Engineer: Which surface of the target does this antibody Fv cover?

Analyst: It covers a face made of helices and a neighbouring strand on ParE, the toxin of a type II toxin-antitoxin system from Candidatus Kentron. All structures and outcomes here come from computation, not experiment.

Engineer: The target sequence is: MKESRVRLSEKTDESLYEIHDYLTLSGSNVDLASAFVAGLGNYMEKALSFFPGRFPLYKGNIRRAVYPKNTNYLICFEINEDSAEVFVLDVVNARRYTRYKDLM

The starting antibody is: VH: QVQLVQSGAEVKKPGASVKVSCKAFGYLFILHQIHWVRQAPGQGLEWVGWINTYTGETKYAQKFQGRVTMTRDTSISTAYMELSRLRSDDTAVYYCARLGFFNSDRPLNVWGQGTMVTVSS VL: DIQMTQSPSSVSASVGDRVTIACRASQDISIDLNWYQQRPGKAPQLLIYAASILKSGVPSRFSGSGSGTDFTLTINSLQPEDFATYYCQQFYGGRATFGGGTKLEIK

Backbone model:
Amino acid sequence: MKESRVRLSEKTDESLYEIHDYLTLSGSNVDLASAFVAGLGNYMEKALSFFPGRFPLYKGNIRRAVYPKNTNYLICFEINEDSAEVFVLDVVNARRYTRYKDLM
Amino acid sequence: QVQLVQSGAEVKKPGASVKVSCKAFGYLFILHQIHWVRQAPGQGLEWVGWINTYTGETKYAQKFQGRVTMTRDTSISTAYMELSRLRSDDTAVYYCARLGFFNSDRPLNVWGQGTMVTVSS
Amino acid sequence: DIQMTQSPSSVSASVGDRVTIACRASQDISIDLNWYQQRPGKAPQLLIYAASILKSGVPSRFSGSGSGTDFTLTINSLQPEDFATYYCQQFYGGRATFGGGTKLEIK
Repeated sequence: MKESRVRLSEKTDESLYEIHDYLTLSGSNVDLASAFVAGLGNYMEKALSFFPGRFPLYKGNIRRAVYPKNTNYLICFEINEDSAEVFVLDVVNARRYTRYKDLM
Repeated sequence: QVQLVQSGAEVKKPGASVKVSCKAFGYLFILHQIHWVRQAPGQGLEWVGWINTYTGETKYAQKFQGRVTMTRDTSISTAYMELSRLRSDDTAVYYCARLGFFNSDRPLNVWGQGTMVTVSS
Repeated sequence: DIQMTQSPSSVSASVGDRVTIACRASQDISIDLNWYQQRPGKAPQLLIYAASILKSGVPSRFSGSGSGTDFTLTINSLQPEDFATYYCQQFYGGRATFGGGTKLEIK
């Protein structure tokens, strides 16, 4: 079974740094926050490169994967079957996202 | 400011080894792969390999397999490239460069200043 | 490894000219192709990624196109600062290779 190439959007990059900032401001030391964010980034690369279609559709062509080490984090992505590519659109914290974005 | 600062120039004899360092500033070191690229005088760019700074996983160009070792020390945000059994055609400027984001389709968007390694008898 | 063939190896042109540089991959690499500019004595700098996307701050006179195996970099209306060496680079399958480079010189 062929591996898919995983691509991260600029929004995903920004969100990873925002998660790091959130964790640091919430009391984690910089090294622990960095390790968490690195773990999340490595997970999305590995998990989505192999059989990304196993993750359920959420809206339209967008799929969501739940990060197993912290299930508050959701990875939103699309699959391009023709090119065997996965494009990660964003990574969100469902509790923070729900609290702020739903009220807007 | 985001930057990569490399160790100084090296002069080596054939058969020796060289270890070049690349210290990262202004960003989260373990979120970005480090690549090594070399350029012999008057020649083009040649990819040597990469290291995942979080996991320590490496991948090397076939040409360098068995002679290159890439490591990192996350406590000081520094990547290393060691090339052994040097020969005169290893004379080159060695660059470290950061992948735009973590194992992404992003290109090498931040480059170190380069380290000249001269191999002569 | 995927071989990247770049042509021409050098080109002489005048300010205001249009220049096209070609890059060919030995196998299908989709759009996984980047372009770099290197001025003498400097490290390379990114111009274009994903075959056609300009890096932020790169002048619009630069454009990239192609997919699969055949790619081009076009510079419209050359400026004095554009005289440099240009490299294509692929990263398909977790290993990178560079093209041989194209040196753009003032005529």

HC and LC mark its heavy and light chains, each numbered sequentially. What does HC Y27->V / HC R106->K do?

Analyst: The modelled interaction gets much weaker. At the start, HC R106 forms salt bridges with target E10 and D13, while HC Y27 has no steady contact. The mutant cannot be placed reliably, so the cause is unclear. Only a mutant that beats the baseline, our best design so far, replaces it.

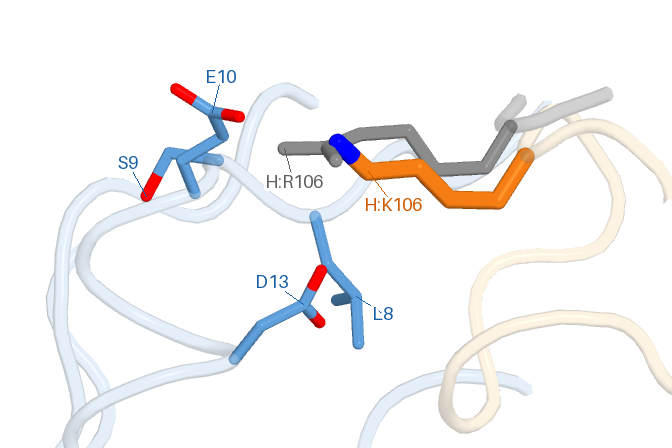
HC R106->K near target E10 and D13, with the old side chain gray, the new one orange and target residues blue. These views use one predicted model apiece and draw its polar contacts as dashes; the description keeps to bonds found in a majority of the models.

Engineer: And HC L28->K / HC D105->E?

Analyst: A predicted loss. HC K28 still rests against target H20, but HC E105 only grazes target R7, where aspartate makes a salt bridge. The charge is unchanged there, so side-chain length may matter.

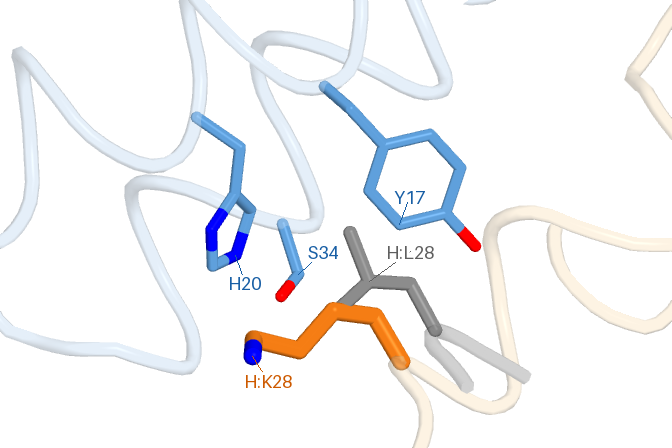
HC L28->K beside target Y17, H20 and S34.

Engineer: How about HC N52->D / HC Y54->R?

Analyst: It comes out far behind in the prediction. In the baseline, HC N52 hydrogen-bonds to target N42, and HC Y54 covers target A35, A38 and G39. Charges may suit that uncharged patch poorly, though the mutant's pose is uncertain.

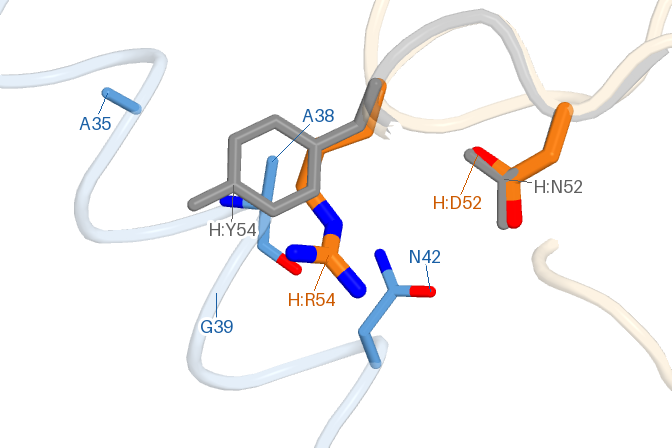
HC N52->D / HC Y54->R laid onto the earlier pose, near target A35, A38, G39 and N42.

Engineer: What of HC Y54->H / LC S30->K?

Analyst: Predicted binding weakens, with no dependable pose to inspect. Histidine offers less surface to the target's alanines, and lysine replaces a serine hydrogen-bonded to target E85. Either could contribute.

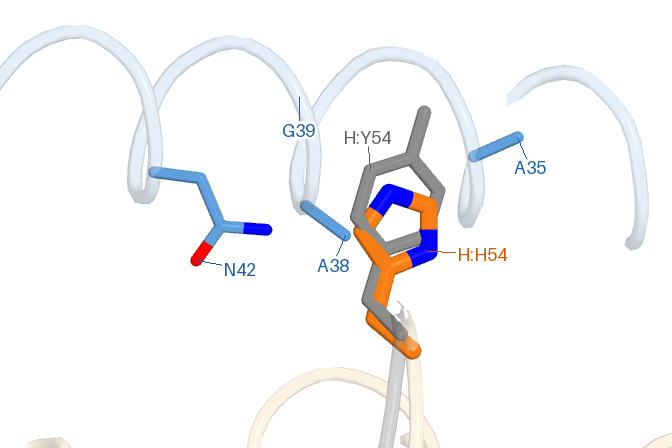
HC Y54->H by target A35, A38 and G39.

Engineer: And HC I30->V / HC F102->L?

Analyst: The prediction is about level, so the baseline stays. HC V30 keeps the contacts with target S34 and A38. HC residue 102 moves from target A38, G41 and N42 to D13, and HC S104 picks up target R7, perhaps in compensation.

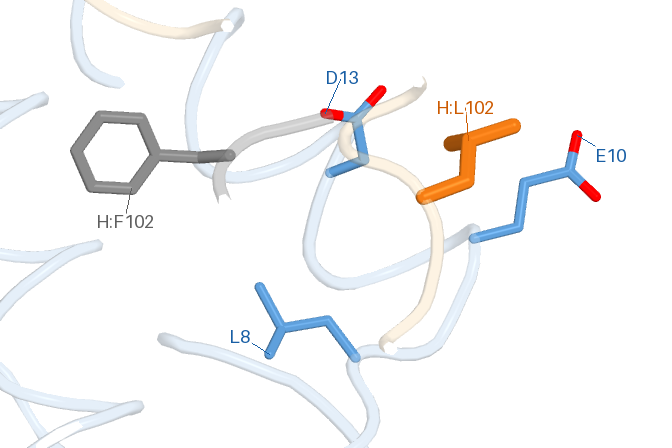
HC F102->L near target L8, E10 and D13, with the old binder laid onto the new pose.

Engineer: What happens with HC N103->A / HC D105->A?

Analyst: The modelled interaction gets weaker. HC A103 only brushes target E45, which the asparagine lies against, and HC A105 loses the salt bridge to target R7. New contacts from HC S104 to target R7 and HC R106 to target E45 apparently fall short of compensating.

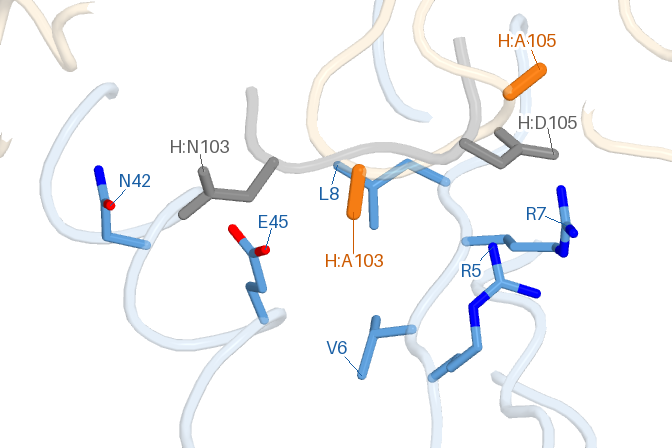
HC N103->A / HC D105->A near target R7, L8 and E45.

Engineer: And HC Y27->W / HC D105->Q?

Analyst: That falls behind in the prediction. Its pose is unresolved, but neutral glutamine cannot form the salt bridge to target R7. The effect of tryptophan, at a position without steady contact, cannot be separated out.

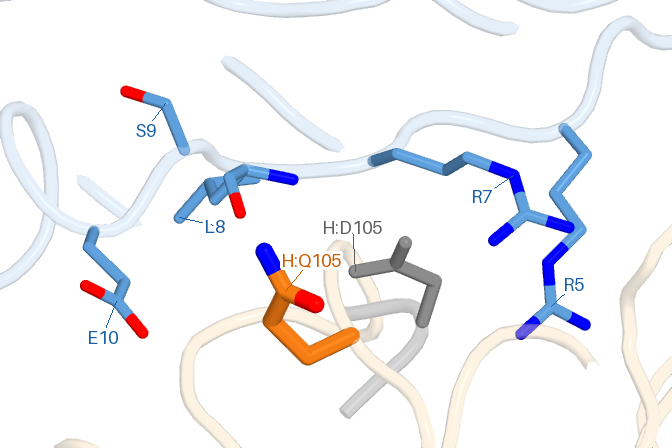
HC D105->Q laid onto the earlier pose, near target R5 and R7.

Engineer: How does HC L31->N / HC R106->K fare?

Analyst: It brings a large predicted loss. HC L31 nestles against target Y17, V37 and A38, a hydrophobic patch that probably disfavors a polar amide. With HC R106 also replaced and no trustworthy pose, that remains an inference.

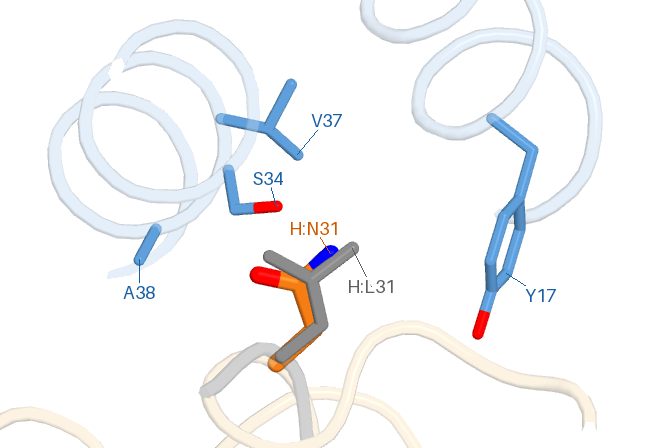
HC L31->N among target Y17, V37 and A38.

Engineer: What about HC D105->G / LC D32->S?

Analyst: Expected binding is weaker. HC G105 loses the salt bridge to target R7, and LC S32 the one to target R5, although HC F101 gains target L16. The strand's arginines appear to favor acidic partners.

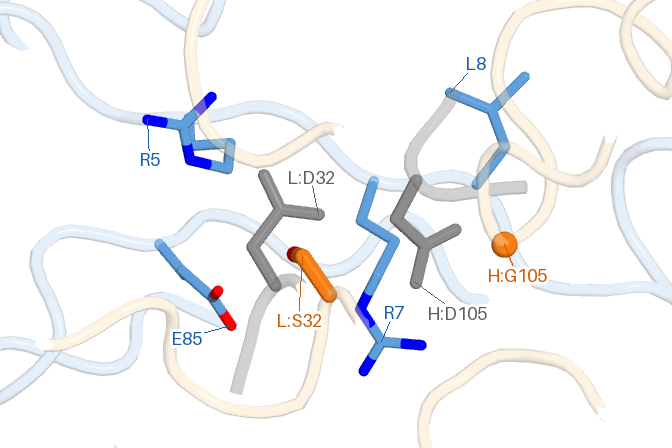
HC D105->G / LC D32->S near target R5 and R7.

Engineer: And HC N52->D / HC S104->E / LC Y49->E / LC Y92->N?

Analyst: The predicted loss is large, and the mutant has no reliable placement. In the baseline, HC N52 hydrogen-bonds to target N42, while the others make only glancing contacts. New acids near target E45 and E10 might be repelled, but no substitution can be singled out.

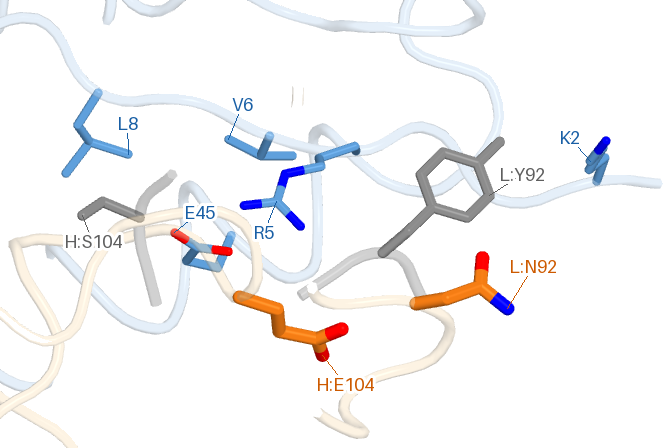
HC S104->E / LC Y92->N laid onto the earlier pose, near target R5, V6, L8 and E45.

Engineer: What does HC G100->K / HC F101->I do?

Analyst: The modelled interaction gets much stronger, and this becomes the baseline. Where glycine has no steady contact, HC K100 forms a salt bridge with target D13 and a hydrogen bond to the backbone of target L8. HC I101 gives up the ring's contacts with target D13 and Y17.

The pose also shifts. HC N103 hydrogen-bonds to the target L8 backbone, HC L31 trades target Y17 and A38 for L16, HC Y54 gains target S34, and HC I30 leaves target A38. Lysine's reach and charge plausibly help, but removing the ring may also permit the rearrangement.

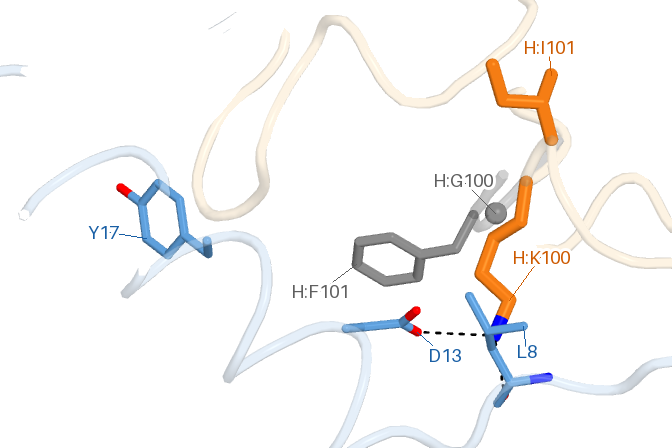
HC G100->K / HC F101->I beside target L8, D13 and Y17.

Engineer: From there, HC F102->Y / HC N109->D?

Analyst: A predicted gain, and both substitutions carry forward. HC Y102 lies over target A38, G41 and N42 just as phenylalanine does, and HC residue 109 has no steady contact either way. The contacts do not explain the improvement.

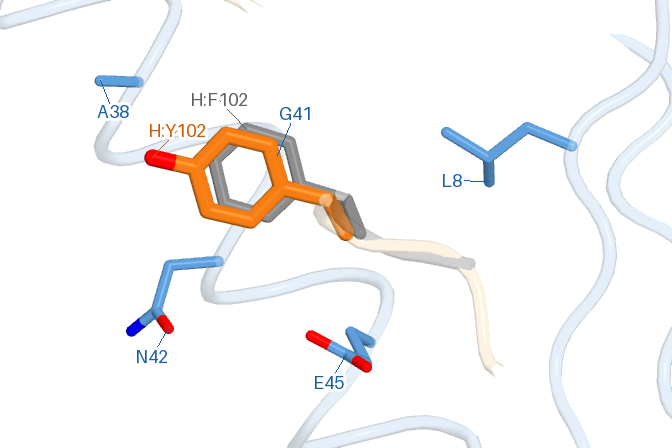
HC F102->Y by target A38, G41 and N42.

Engineer: And HC H32->Y / HC R106->K / HC L108->F / LC F91->Y?

Analyst: This comes out ahead in the prediction, so all four join the baseline. Again the contacts give no clear reason. HC Y32 just brushes target D13, while HC F108 and LC Y91 have no lasting target contact. HC K106 loses the salt bridge that arginine makes with target E45 in this pose, and HC K100 keeps its bridge to target D13 but loses the packing. Since HC R106->K also appears in two large predicted losses, those alone cannot rule it out.

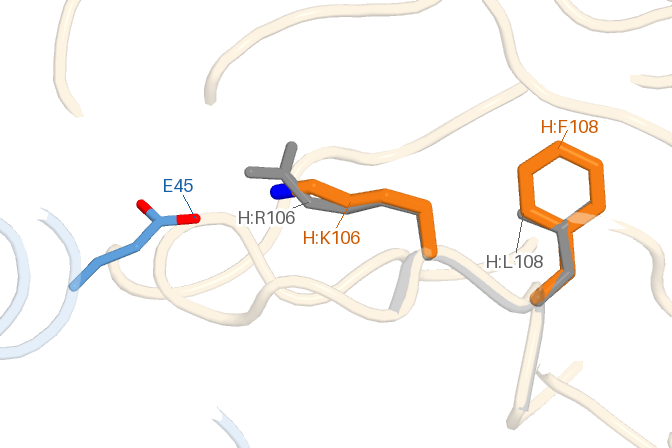
HC R106->K / HC L108->F with target E45.

Engineer: How about HC K100->W / HC Y102->F?

Analyst: Modelled binding drops sharply. HC W100 hydrogen-bonds to target D13 and touches target Y17, but forms no salt bridge. HC F102 leaves target N42 and reaches L8 and L16. As the pose shifts, HC L31 trades target L16 for A38, and HC S104 loses target R5. The missing charge is a plausible cause, though it is not isolated.

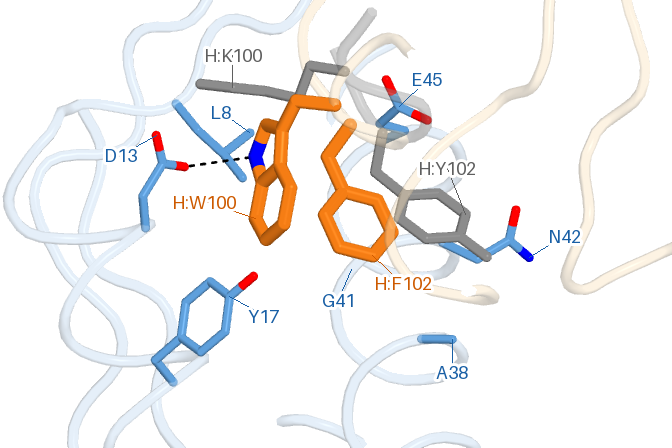
HC K100->W / HC Y102->F near target D13, Y17, A38 and G41.

Engineer: And HC L28->G / HC S104->I / HC D105->Q / LC Y49->W?

Analyst: It lands far behind in the prediction, in a shifted pose. HC G28 loses target Y17 and H20, HC I104 loses serine's hydrogen bonds to the target V6 backbone, and HC Q105 loses the salt bridges to target R5 and R7. LC W49 makes no steady contact. The grip probably loosens on helix and strand together.

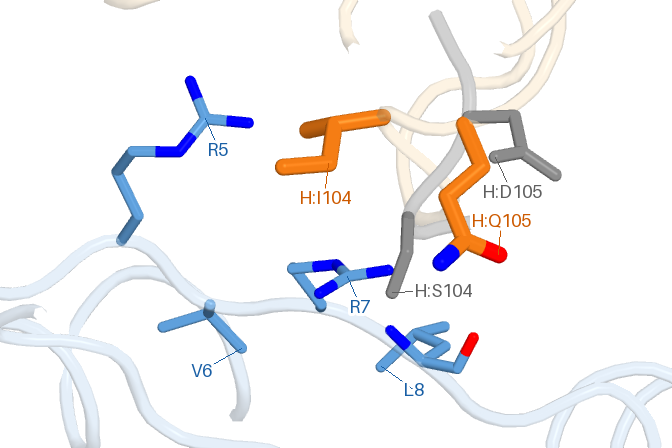
HC S104->I / HC D105->Q near target R5, V6 and R7, with the old binder laid onto the new pose.

Engineer: What of HC Y54->N / HC Y102->I?

Analyst: The modelled interaction weakens. HC N54 only skims the target S34, A35 and A38 patch that tyrosine covers. HC I102 keeps target G41 and reaches L8, but loses A38 and N42. Broad rings may cover this helix's small residues better in this pose.

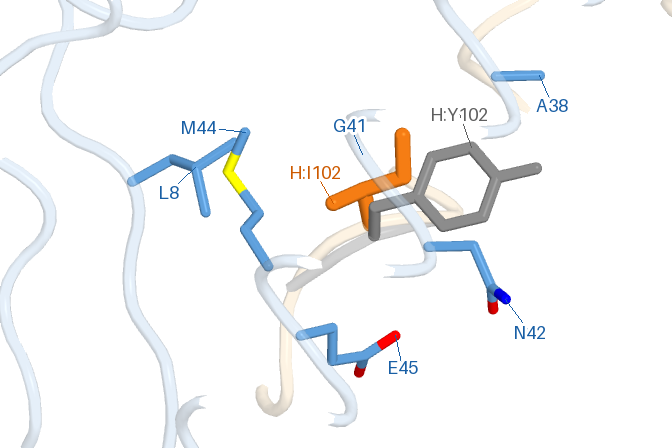
HC Y102->I near target L8, A38, G41 and N42.

Engineer: And HC Y102->L / LC I31->Q?

Analyst: A large predicted loss. HC L102 likewise trades target A38 and N42 for L8, LC Q31 scarcely reaches target R5 where isoleucine sits against it, and HC S104 loses its packing with target V6. Leucine at HC 102 is tolerated in the earlier, level mutant, so the changed pose or the LC substitution may matter here.

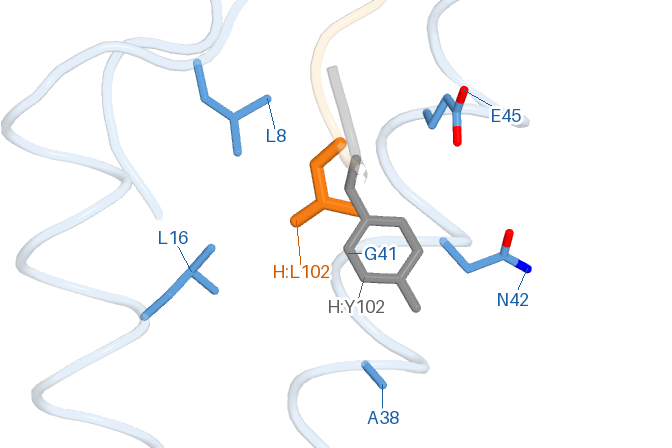
HC Y102->L near target L8, A38, G41 and N42.

Engineer: Which design is best overall?

Analyst: The one carrying HC H32->Y / HC G100->K / HC F101->I / HC F102->Y / HC R106->K / HC L108->F / HC N109->D / LC F91->Y. It is far ahead of the start in the prediction, with a confidently modelled interface.

Its sequence is: VH: QVQLVQSGAEVKKPGASVKVSCKAFGYLFILYQIHWVRQAPGQGLEWVGWINTYTGETKYAQKFQGRVTMTRDTSISTAYMELSRLRSDDTAVYYCARLKIYNSDKPFDVWGQGTMVTVSS VL: DIQMTQSPSSVSASVGDRVTIACRASQDISIDLNWYQQRPGKAPQLLIYAASILKSGVPSRFSGSGSGTDFTLTINSLQPEDFATYYCQQYYGGRATFGGGTKLEIK

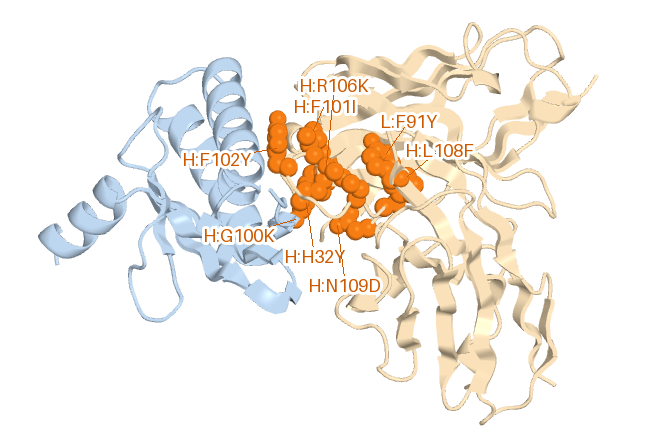
The final complex, with the target pale blue, the binder pale orange and side chains that differ from the start as orange spheres.

Engineer: So what does this target want from a binder?

Analyst: Along the strand, the predictions favor aspartates at HC 105 for target R5 and R7 and at LC 32 for target R5, with LC I31 packed alongside. Small polar residues, HC N103 and HC S104, supply hydrogen bonds to the target backbone at L8 and V6.

On the helices, they favor lysine at HC 100 opposite target D13, accompanied by HC I101. Aliphatic HC L28, I30 and L31 cover target L16, Y17, H20, S34 and V37, while tyrosines at HC 54 and 102 lie over the small residues around target A38.

Mutants that remove those salt bridges, replace HC D105 even with glutamate, or put charged or smaller polar side chains at HC 31 or 54 all fall behind in the prediction. They are best avoided, though every substitution here comes with at least one other, so individual effects remain inferred.